# An antibody Fv against the GIPC1 PDZ domain

The target was the PDZ domain of mouse GIPC1, an adaptor protein involved in receptor trafficking.

Target sequence: EVEVFKSEEALGLTITDNGAGYAFIKRIKEGSVIDHIQLISVGDMIEAINGQSLLGCRHYEVARLLKELPRGRTFTLKLTE

The site comprised a short helix, the loops and strands flanking it, and residues near both ends of the domain. The binder was an antibody Fv, with heavy-chain (HC) and light-chain (LC) variable domains, each numbered sequentially.

Starting Fv: VH: EVQLVESGGGLVQPKGSLKLSCAASGFTFSNDSMNWVRQAPGKGLEWVARISNKANNLVTYYADSVKDRFTISRDDSQSMLYLQMNNLKTEDTAMYYCVRYSRPYWGQGTSVTVSS VL: DIQMTQSPASLSASVGETVTITCRASGNANYRVAWFQQKQGKSPQLLVYNAKNLADGVPSRFSGSGSGTQYSLKINSLQPEDFGSYYCQHNGTGTTTFGGGTKLEIK

Backbone model:
């Protein structure tokens, strides 16, 4: 699990899926909130946000959940390499 | 297991050139930004250069101290990182580390000595 | 680029003591600060990311803090394995800067 402080509206993630399992990270924008953490990599699967499982969620649902997280607060990501 | 193995260091005269290589294995090399970091004998760490991953279009960045003299490059098909060093100066003498940016992993380094 | 001024440059302490190492950024680093430990003859290892989060496997006696231009690494109850050099790091867009380092020695 990785803690992320959402200091900006955009986290810098591009997310995709293959229609099964978990969505995964396709791109991390350099200099973004996510890029600075250095524990998050392209190809990681996003298993949970704030402890809620994302199994079966499409990438656009995961992106919406991330967009809706409040700015100025910390959230957690559970990732699998 | 992740491995980064640097090579190509050695003794070179001022104004000379040297090309360092780093062989990567154990991870998807094209997914990661890569860096060169150096450490002069008895001194601290100094970042040298970065090349972004394929998704970020392989953009290069350099420390001011090496700009226009050093060129970072990569060959994703062979999982290789390179540093071409031209117009070398005595202050470039250091151990040079190949460093993966995400989930940082450092190689063991290759030594470069620039001396008359 | 944001420059990191690290202090002290060296520090002597005994096992069991608590020490604090600081880095001052030349501008707002916005929590984009990491701390690394380098033991003699070895490559650096990540201790703290994002100013205050411990990397996996790092003992809880390490802690990071700070905001804006001031950041600190605190080591409680020093152990023999904690002696070595420590560096703060700031990551900008594409660029990286390191503090000058702190050598932590056994008293």
């Amino acid at each position: 699990e990785v803690e992320v402080f959402k200091s900006e509206e955009a986290l810098g993630l591009t997310i995709t899926d293959n229609g099964a399992g978990y969505a995964f990270i396709k791109r991390i924008k350099e200099g973004s909130v996510i890029d600075h953490i250095q524990l998050i990599s392209v190809g990681d699967m996003i298993e949970a946000i704030n402890g809620q499982s994302l199994l079966g969620c499409r990438h656009y649902e995961v992106a919406r959940l991330l967009k809706e997280l409040p700015r100025g607060r910390t959230f957690t990501l559970k990732l699998t390499e | 297991e992740v491995q980064l193995v640097e090579s190509g260091g050695g003794l070179v005269q001022p104004k000379g050139s040297l090309k360092l290589s780093c062989a990567a294995s154990g991870f998807t090399f094209s997914n990661d930004s890569m860096n060169w970091v150096r450490q002069a004998p008895g001194k601290g760490l100094e970042w040298v250069a970065r090349i972004s991953n394929k998704a970020n279009n392989l953009v290069t960045y350099y420390a001011d101290s090496v700009k226009d003299r050093f060129t970072i490059s990569r060959d994703d098909s062979q999982s290789m990182l390179y540093l071409q060093m031209n117009n070398l100066k005595t202050e470039d003498t250091a151990m040079y580390y190949c460093v993966r940016y995400s989930r940082p992993y450092w190689g063991q380094g290759t030594s470069v000595t620039v001396s008359s | 680029d944001i420059q990191m001024t690290q202090s002290p440059a060296s520090l002597s302490a005994s096992v069991g003591e608590t020490v604090t190492i600081t880095c001052r950024a030349s501008g707002n680093a916005n929590y984009r600060v990491a701390w690394f430990q380098q033991k003699q003859g070895k490559s650096p290892q990540l201790l703290v990311y994002n100013a205050k989060n411990l990397a996996d496997g790092v003992p809880s006696r390490f802690s990071g803090s700070g905001s804006g231009t001031q950041y600190s690494l605190k080591i409680n109850s020093l152990q023999p394995e904690d002696f070595g050099s420590y560096y703060c790091q700031h990551n900008g867009t594409g660029t990286t800067t390191f503090g000058g380092g702190t050598k932590l020695e056994i008293k």

All structures and binding effects described here were computed, not measured. Each design was made from, and compared with, the best one so far, called the reference. Binder residues carry an HC or LC label, and unlabelled residues belong to the target.

## The helix and its preceding loop

HC Asn56Leu/LC Gly92Leu was a large predicted loss for binding. In CDR-H2, HC Asn56 had hydrogen-bonded to the Ile28 backbone and rested against Glu30, while LC Gly92 in CDR-L3 had made no steady contact. The mutant could not be placed reliably on the target. Leucine removed a polar group at one position and added bulk at the other, and either could have been responsible.

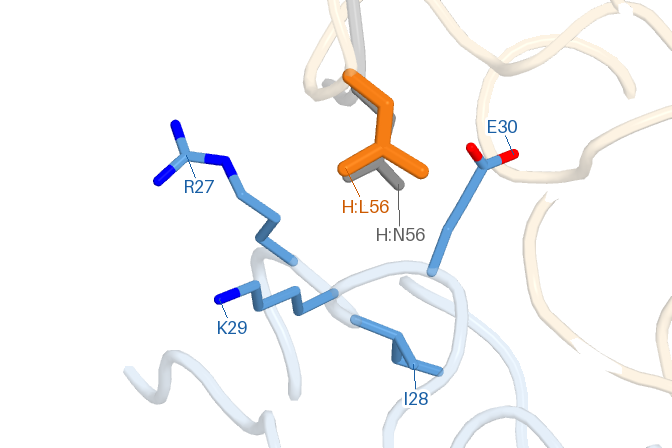
HC Asn56Leu, laid onto the reference pose near Arg27, Ile28 and Glu30, with the old side chain gray, the new one orange and target residues blue. Each close-up shows one of several predicted models, with close polar atoms joined by dashes; a bond that most other predictions lack is treated as absent in the text.

With LC Arg32Asn, predicted binding stayed about level, and the reference was retained. This CDR-L1 arginine had formed a salt bridge with Glu8 and had both touched and hydrogen-bonded to His36. Asparagine preserved only the His36 interactions, suggesting that the salt bridge contributed little.

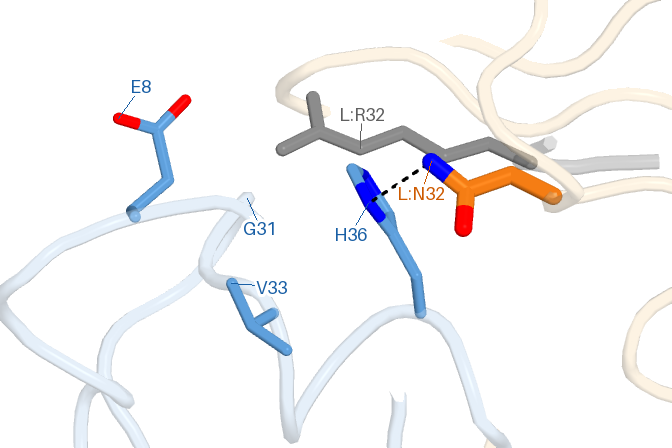
LC Arg32Asn with Glu8, Gly31 and His36.

HC Arg50Ser/HC Asn56Thr was expected to weaken binding severely. HC Arg50, also in CDR-H2, had paired with both Glu30 and Asp35, which short, neutral serine could not do. Threonine might also have failed to reach the Ile28 backbone as HC Asn56 had. No dependable complex emerged, and the two effects could not be separated.

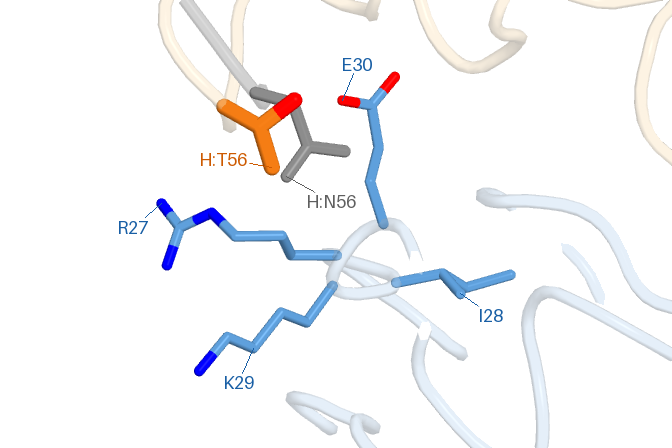
HC Asn56Thr, laid onto the reference pose near Arg27, Ile28 and Glu30.

Against the reference, HC Tyr101Phe was predicted to be a far weaker binder. This CDR-H3 tyrosine had lain against Asp35 and Gln38, hydrogen-bonding to the Asp35 backbone and, through its own backbone, to Gln38. Phenylalanine lacks only the hydroxyl, yet the binding geometry became uncertain. The bond to Asp35 therefore seemed important for holding the ring in place.

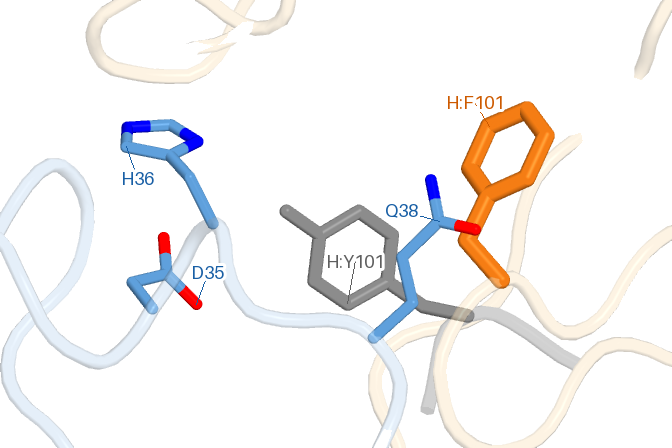
HC Tyr101Phe with Asp35, His36 and Gln38.

LC Arg32Thr was roughly binding-neutral in the model and was not adopted. Threonine still touched His36, but lost the hydrogen bond to it and the Glu8 salt bridge, and LC Thr93 lost contact with Gly31. Apparently neither polar interaction of the arginine was essential.

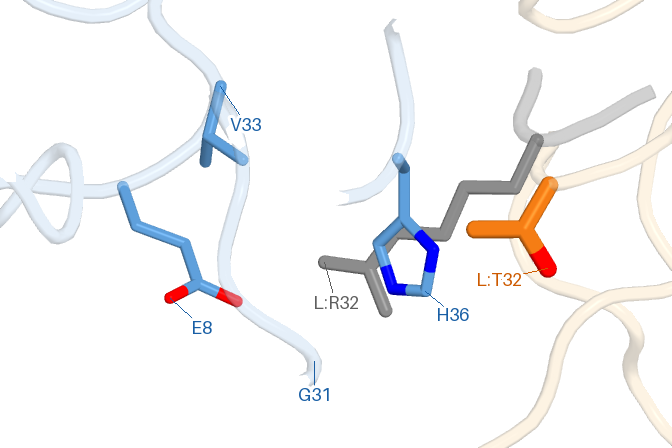
LC Arg32Thr with Glu8, Gly31 and His36.

## CDR-H3 and the loop beyond the helix

With HC Arg103Asn, predicted binding fell steeply. The arginine had formed salt bridges with Asp44 and Glu81, hydrogen-bonded to Ser41 and the Leu39 backbone, and leaned against Leu39 and Glu81. Its main chain had also bonded to that of Gln38. Asparagine gave no credible docked structure, presumably because it lacked the reach and charge to sustain this network.

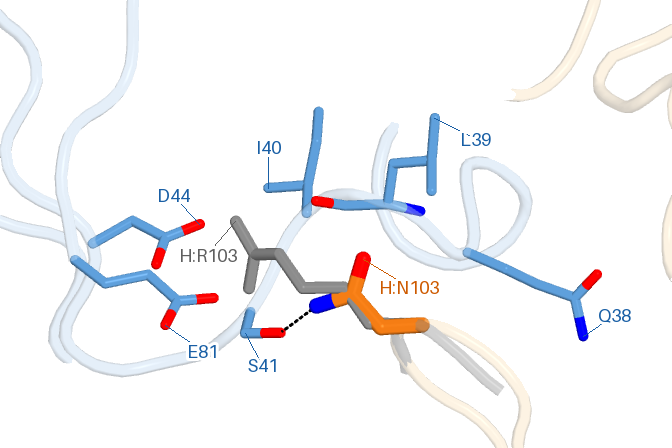
HC Arg103Asn with Gln38, Leu39, Ser41, Asp44 and Glu81.

HC Arg103His was likewise expected to weaken binding severely, and its placement was again unresolved. Histidine can donate hydrogen bonds, but it is shorter than arginine and mostly uncharged at neutral pH. Both replacements pointed to a need for a long cation between Asp44 and Glu81.

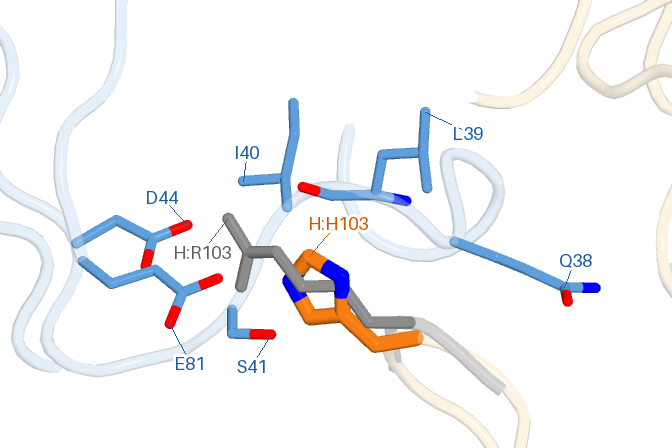
HC Arg103His with Gln38, Leu39, Ser41, Asp44 and Glu81.

## The light chain over Leu39 and the first strand

LC Ala55Arg/LC Thr93Val was probably a stronger binder than the reference, and replaced it. In CDR-L2, LC Ala55 had made no steady contact, whereas arginine reached Leu39, plausibly using the nonpolar stem of its side chain. In CDR-L3, LC Thr93 had rested on Gly31, while valine only grazed Glu30 and Gly31. This design alone could not apportion the gain.

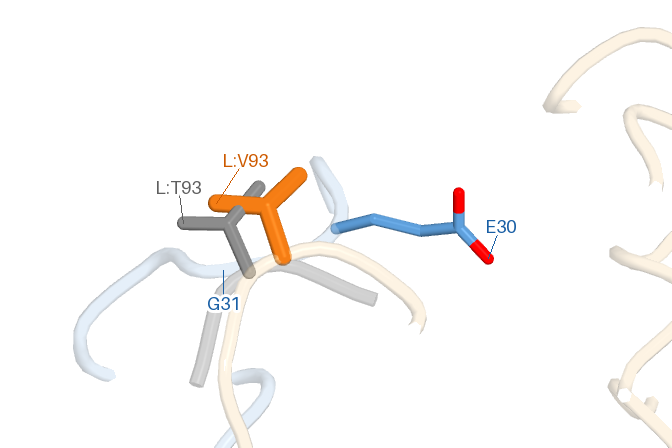
LC Thr93Val with Glu30 and Gly31.

LC Asn53Leu was a predicted gain for binding and was carried forward. The CDR-L2 asparagine had hydrogen-bonded to Glu3, and leucine lay against that residue instead. Elsewhere, the HC Ala55 backbone lost its bond to Arg27. Covering the methylene groups of Glu3 may have been worth more than a hydrogen bond in competition with water.

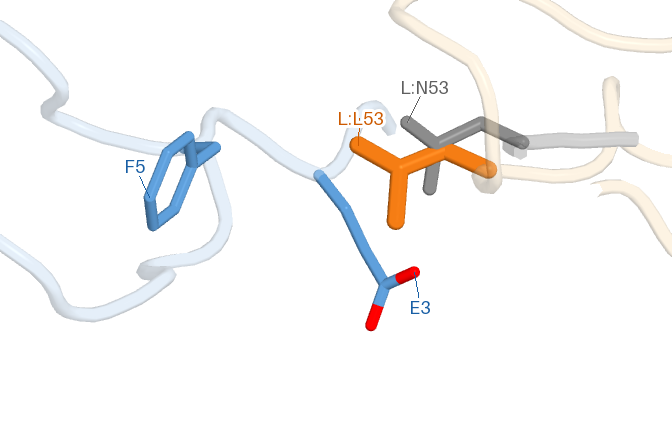
LC Asn53Leu with Glu3 and Phe5.

With LC Tyr49Phe, modelled binding dropped sharply. In the reference, this framework tyrosine had touched Val2, Glu3, Ile37 and Leu39 and hydrogen-bonded to the Glu3 backbone. Phenylalanine retained only Ile37 and Leu39, and LC Leu46 lost its contact with Leu39. The hydroxyl appeared to tether this part of the light chain to the first strand.

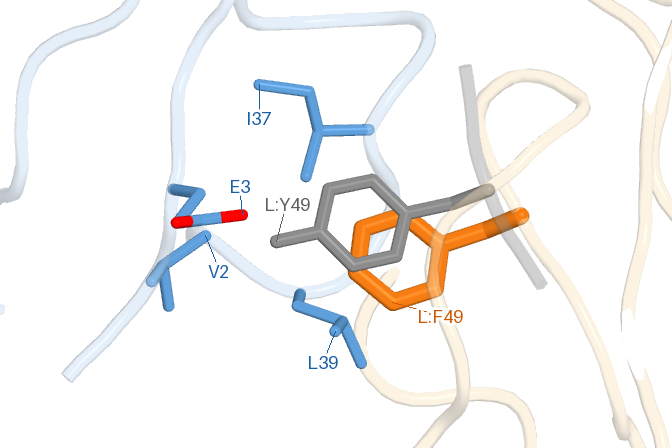
LC Tyr49Phe with Val2, Glu3, Ile37 and Leu39.

## The helix and the light-chain rim

HC Tyr101Phe/LC Tyr31Asn was expected to weaken binding greatly. It removed the hydroxyl directed at the Asp35 backbone, along with a CDR-L1 ring that had rested on Phe5. The model found no trustworthy arrangement. Because the HC mutation alone had done the same earlier, little could be inferred about LC Tyr31.

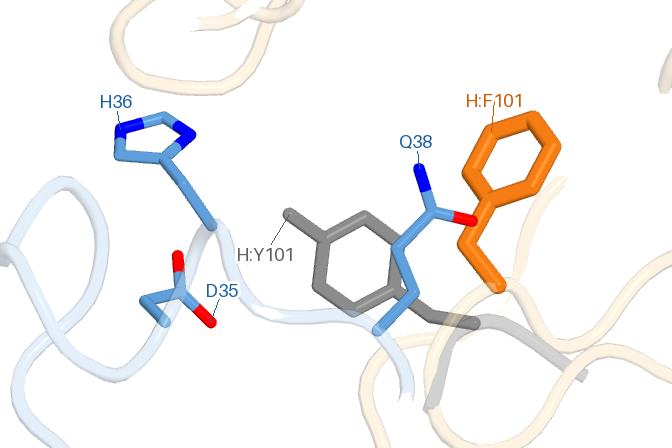
HC Tyr101Phe with Asp35, His36 and Gln38.

Relative to the reference, LC Gly92Lys was probably the weaker binder. Glycine had just brushed Gly31, and lysine found no steady partner. So small a contact change did not explain the loss, although CDR-L3 may have depended on the compactness or backbone freedom of glycine.

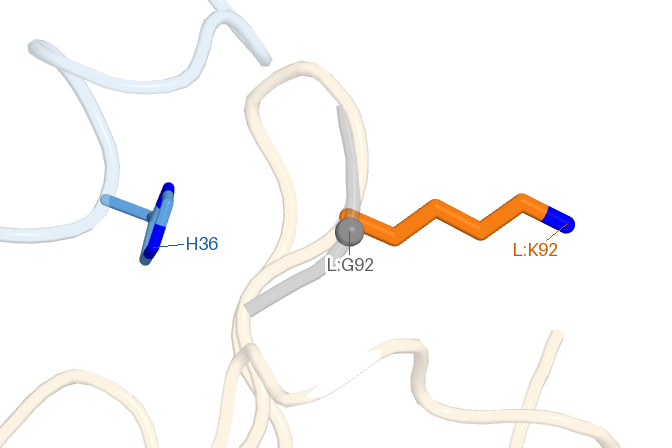
LC Gly92Lys with His36.

LC Asp56Met was a computed gain for binding and became the reference. The CDR-L2 aspartate had hydrogen-bonded to the Glu1 backbone, whereas methionine lay against Glu1. Removing a negative charge beside a glutamate may have helped. Gln38 also changed partners, bonding to LC Gln89 instead of LC Asn91 and the HC Tyr101 backbone, so the benefit was not necessarily local.

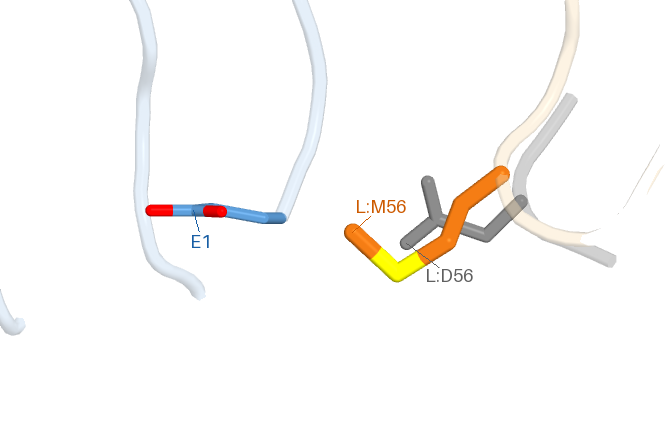
LC Asp56Met with Glu1.

With LC Arg32Tyr, predicted binding went down. Tyrosine still touched His36 but lost the Glu8 salt bridge and a hydrogen bond that arginine had by then made to the Gly31 backbone. Gln38 returned to its earlier partners and met HC Pro104, while HC Tyr101 no longer lay against Asp35. Since asparagine and threonine had been tolerated in the starting design, the bulky ring seemed a likelier cause than the missing charge.

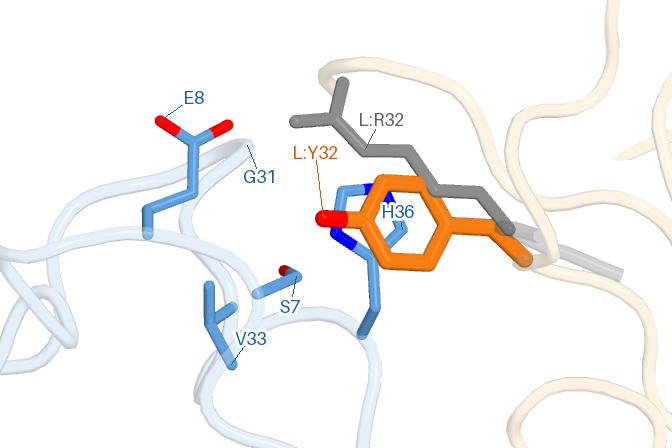
LC Arg32Tyr with Glu8, Gly31 and His36.

## Around Leu39

The reversion LC Arg55Ala was expected to weaken binding substantially. Alanine lost the contact with Leu39. Gln38 again swapped LC Gln89 for its earlier partners, and LC Tyr31 gained contact with Phe5, evidently without compensating. By isolating this position, the design suggested that arginine had supplied much of the gain in LC Ala55Arg/LC Thr93Val. Its charge may also have suited this acidic surface.

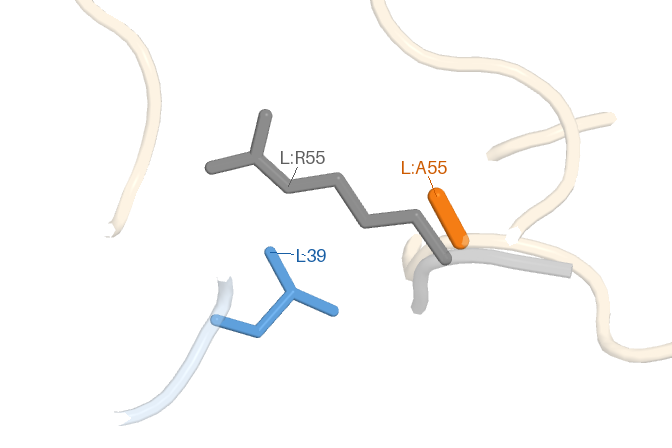
LC Arg55Ala with Leu39.

HC Ser102Thr was predicted to bind about as well as the reference, which was kept. The CDR-H3 serine had hydrogen-bonded to the Ile40 backbone and touched Ser41. Threonine lost that bond but contacted Leu39, Ile40 and Ser41, so the added packing may have offset the loss.

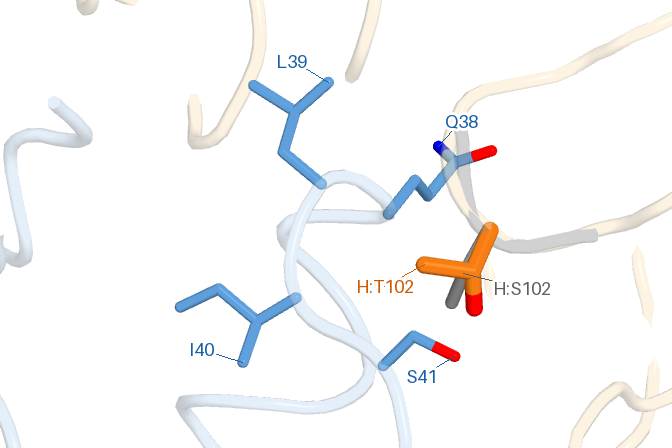
HC Ser102Thr with Leu39, Ile40 and Ser41.

## The interface as a whole

The best design carried LC Asn53Leu/LC Ala55Arg/LC Asp56Met/LC Thr93Val and an unchanged heavy chain. Its interface was modelled with confidence, and its predicted binding was far better than that of the starting Fv.

Final Fv: VH: EVQLVESGGGLVQPKGSLKLSCAASGFTFSNDSMNWVRQAPGKGLEWVARISNKANNLVTYYADSVKDRFTISRDDSQSMLYLQMNNLKTEDTAMYYCVRYSRPYWGQGTSVTVSS VL: DIQMTQSPASLSASVGETVTITCRASGNANYRVAWFQQKQGKSPQLLVYNAKLLRMGVPSRFSGSGSGTQYSLKINSLQPEDFGSYYCQHNGVGTTTFGGGTKLEIK

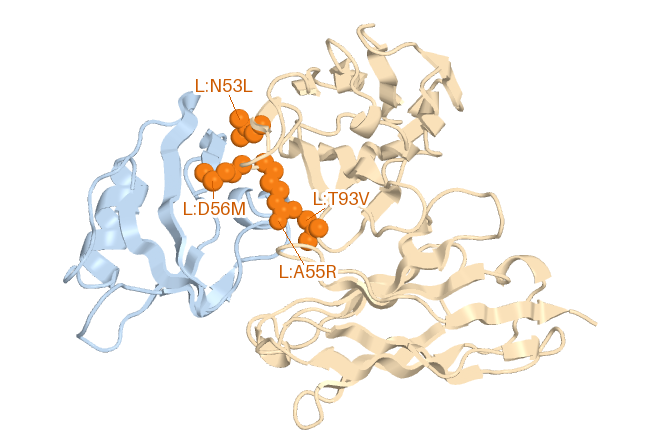
The final complex, with the target pale blue, the binder pale orange and side chains that differ from the start shown as orange spheres.

The predictions favored a long cation at HC Arg103, facing Asp44 and Glu81, and hydroxyl-bearing rings at HC Tyr101 and LC Tyr49, bonded to the backbones of Asp35 and Glu3. They also favored keeping HC Arg50 and HC Asn56 near Glu30, although these were changed only in double mutants. In CDR-L2, the preferred side chains were LC Arg55 reaching Leu39, and nonpolar LC Leu53 and LC Met56 against Glu3 and Glu1.

Small polar residues were tolerated in place of LC Arg32, as was threonine for HC Ser102, while the value of LC Val93 remained unresolved. The changes to avoid, according to the model, were removing either anchoring hydroxyl, shortening HC Arg103 or LC Arg55, and introducing a large side chain such as tyrosine at LC position 32 or lysine at LC position 92.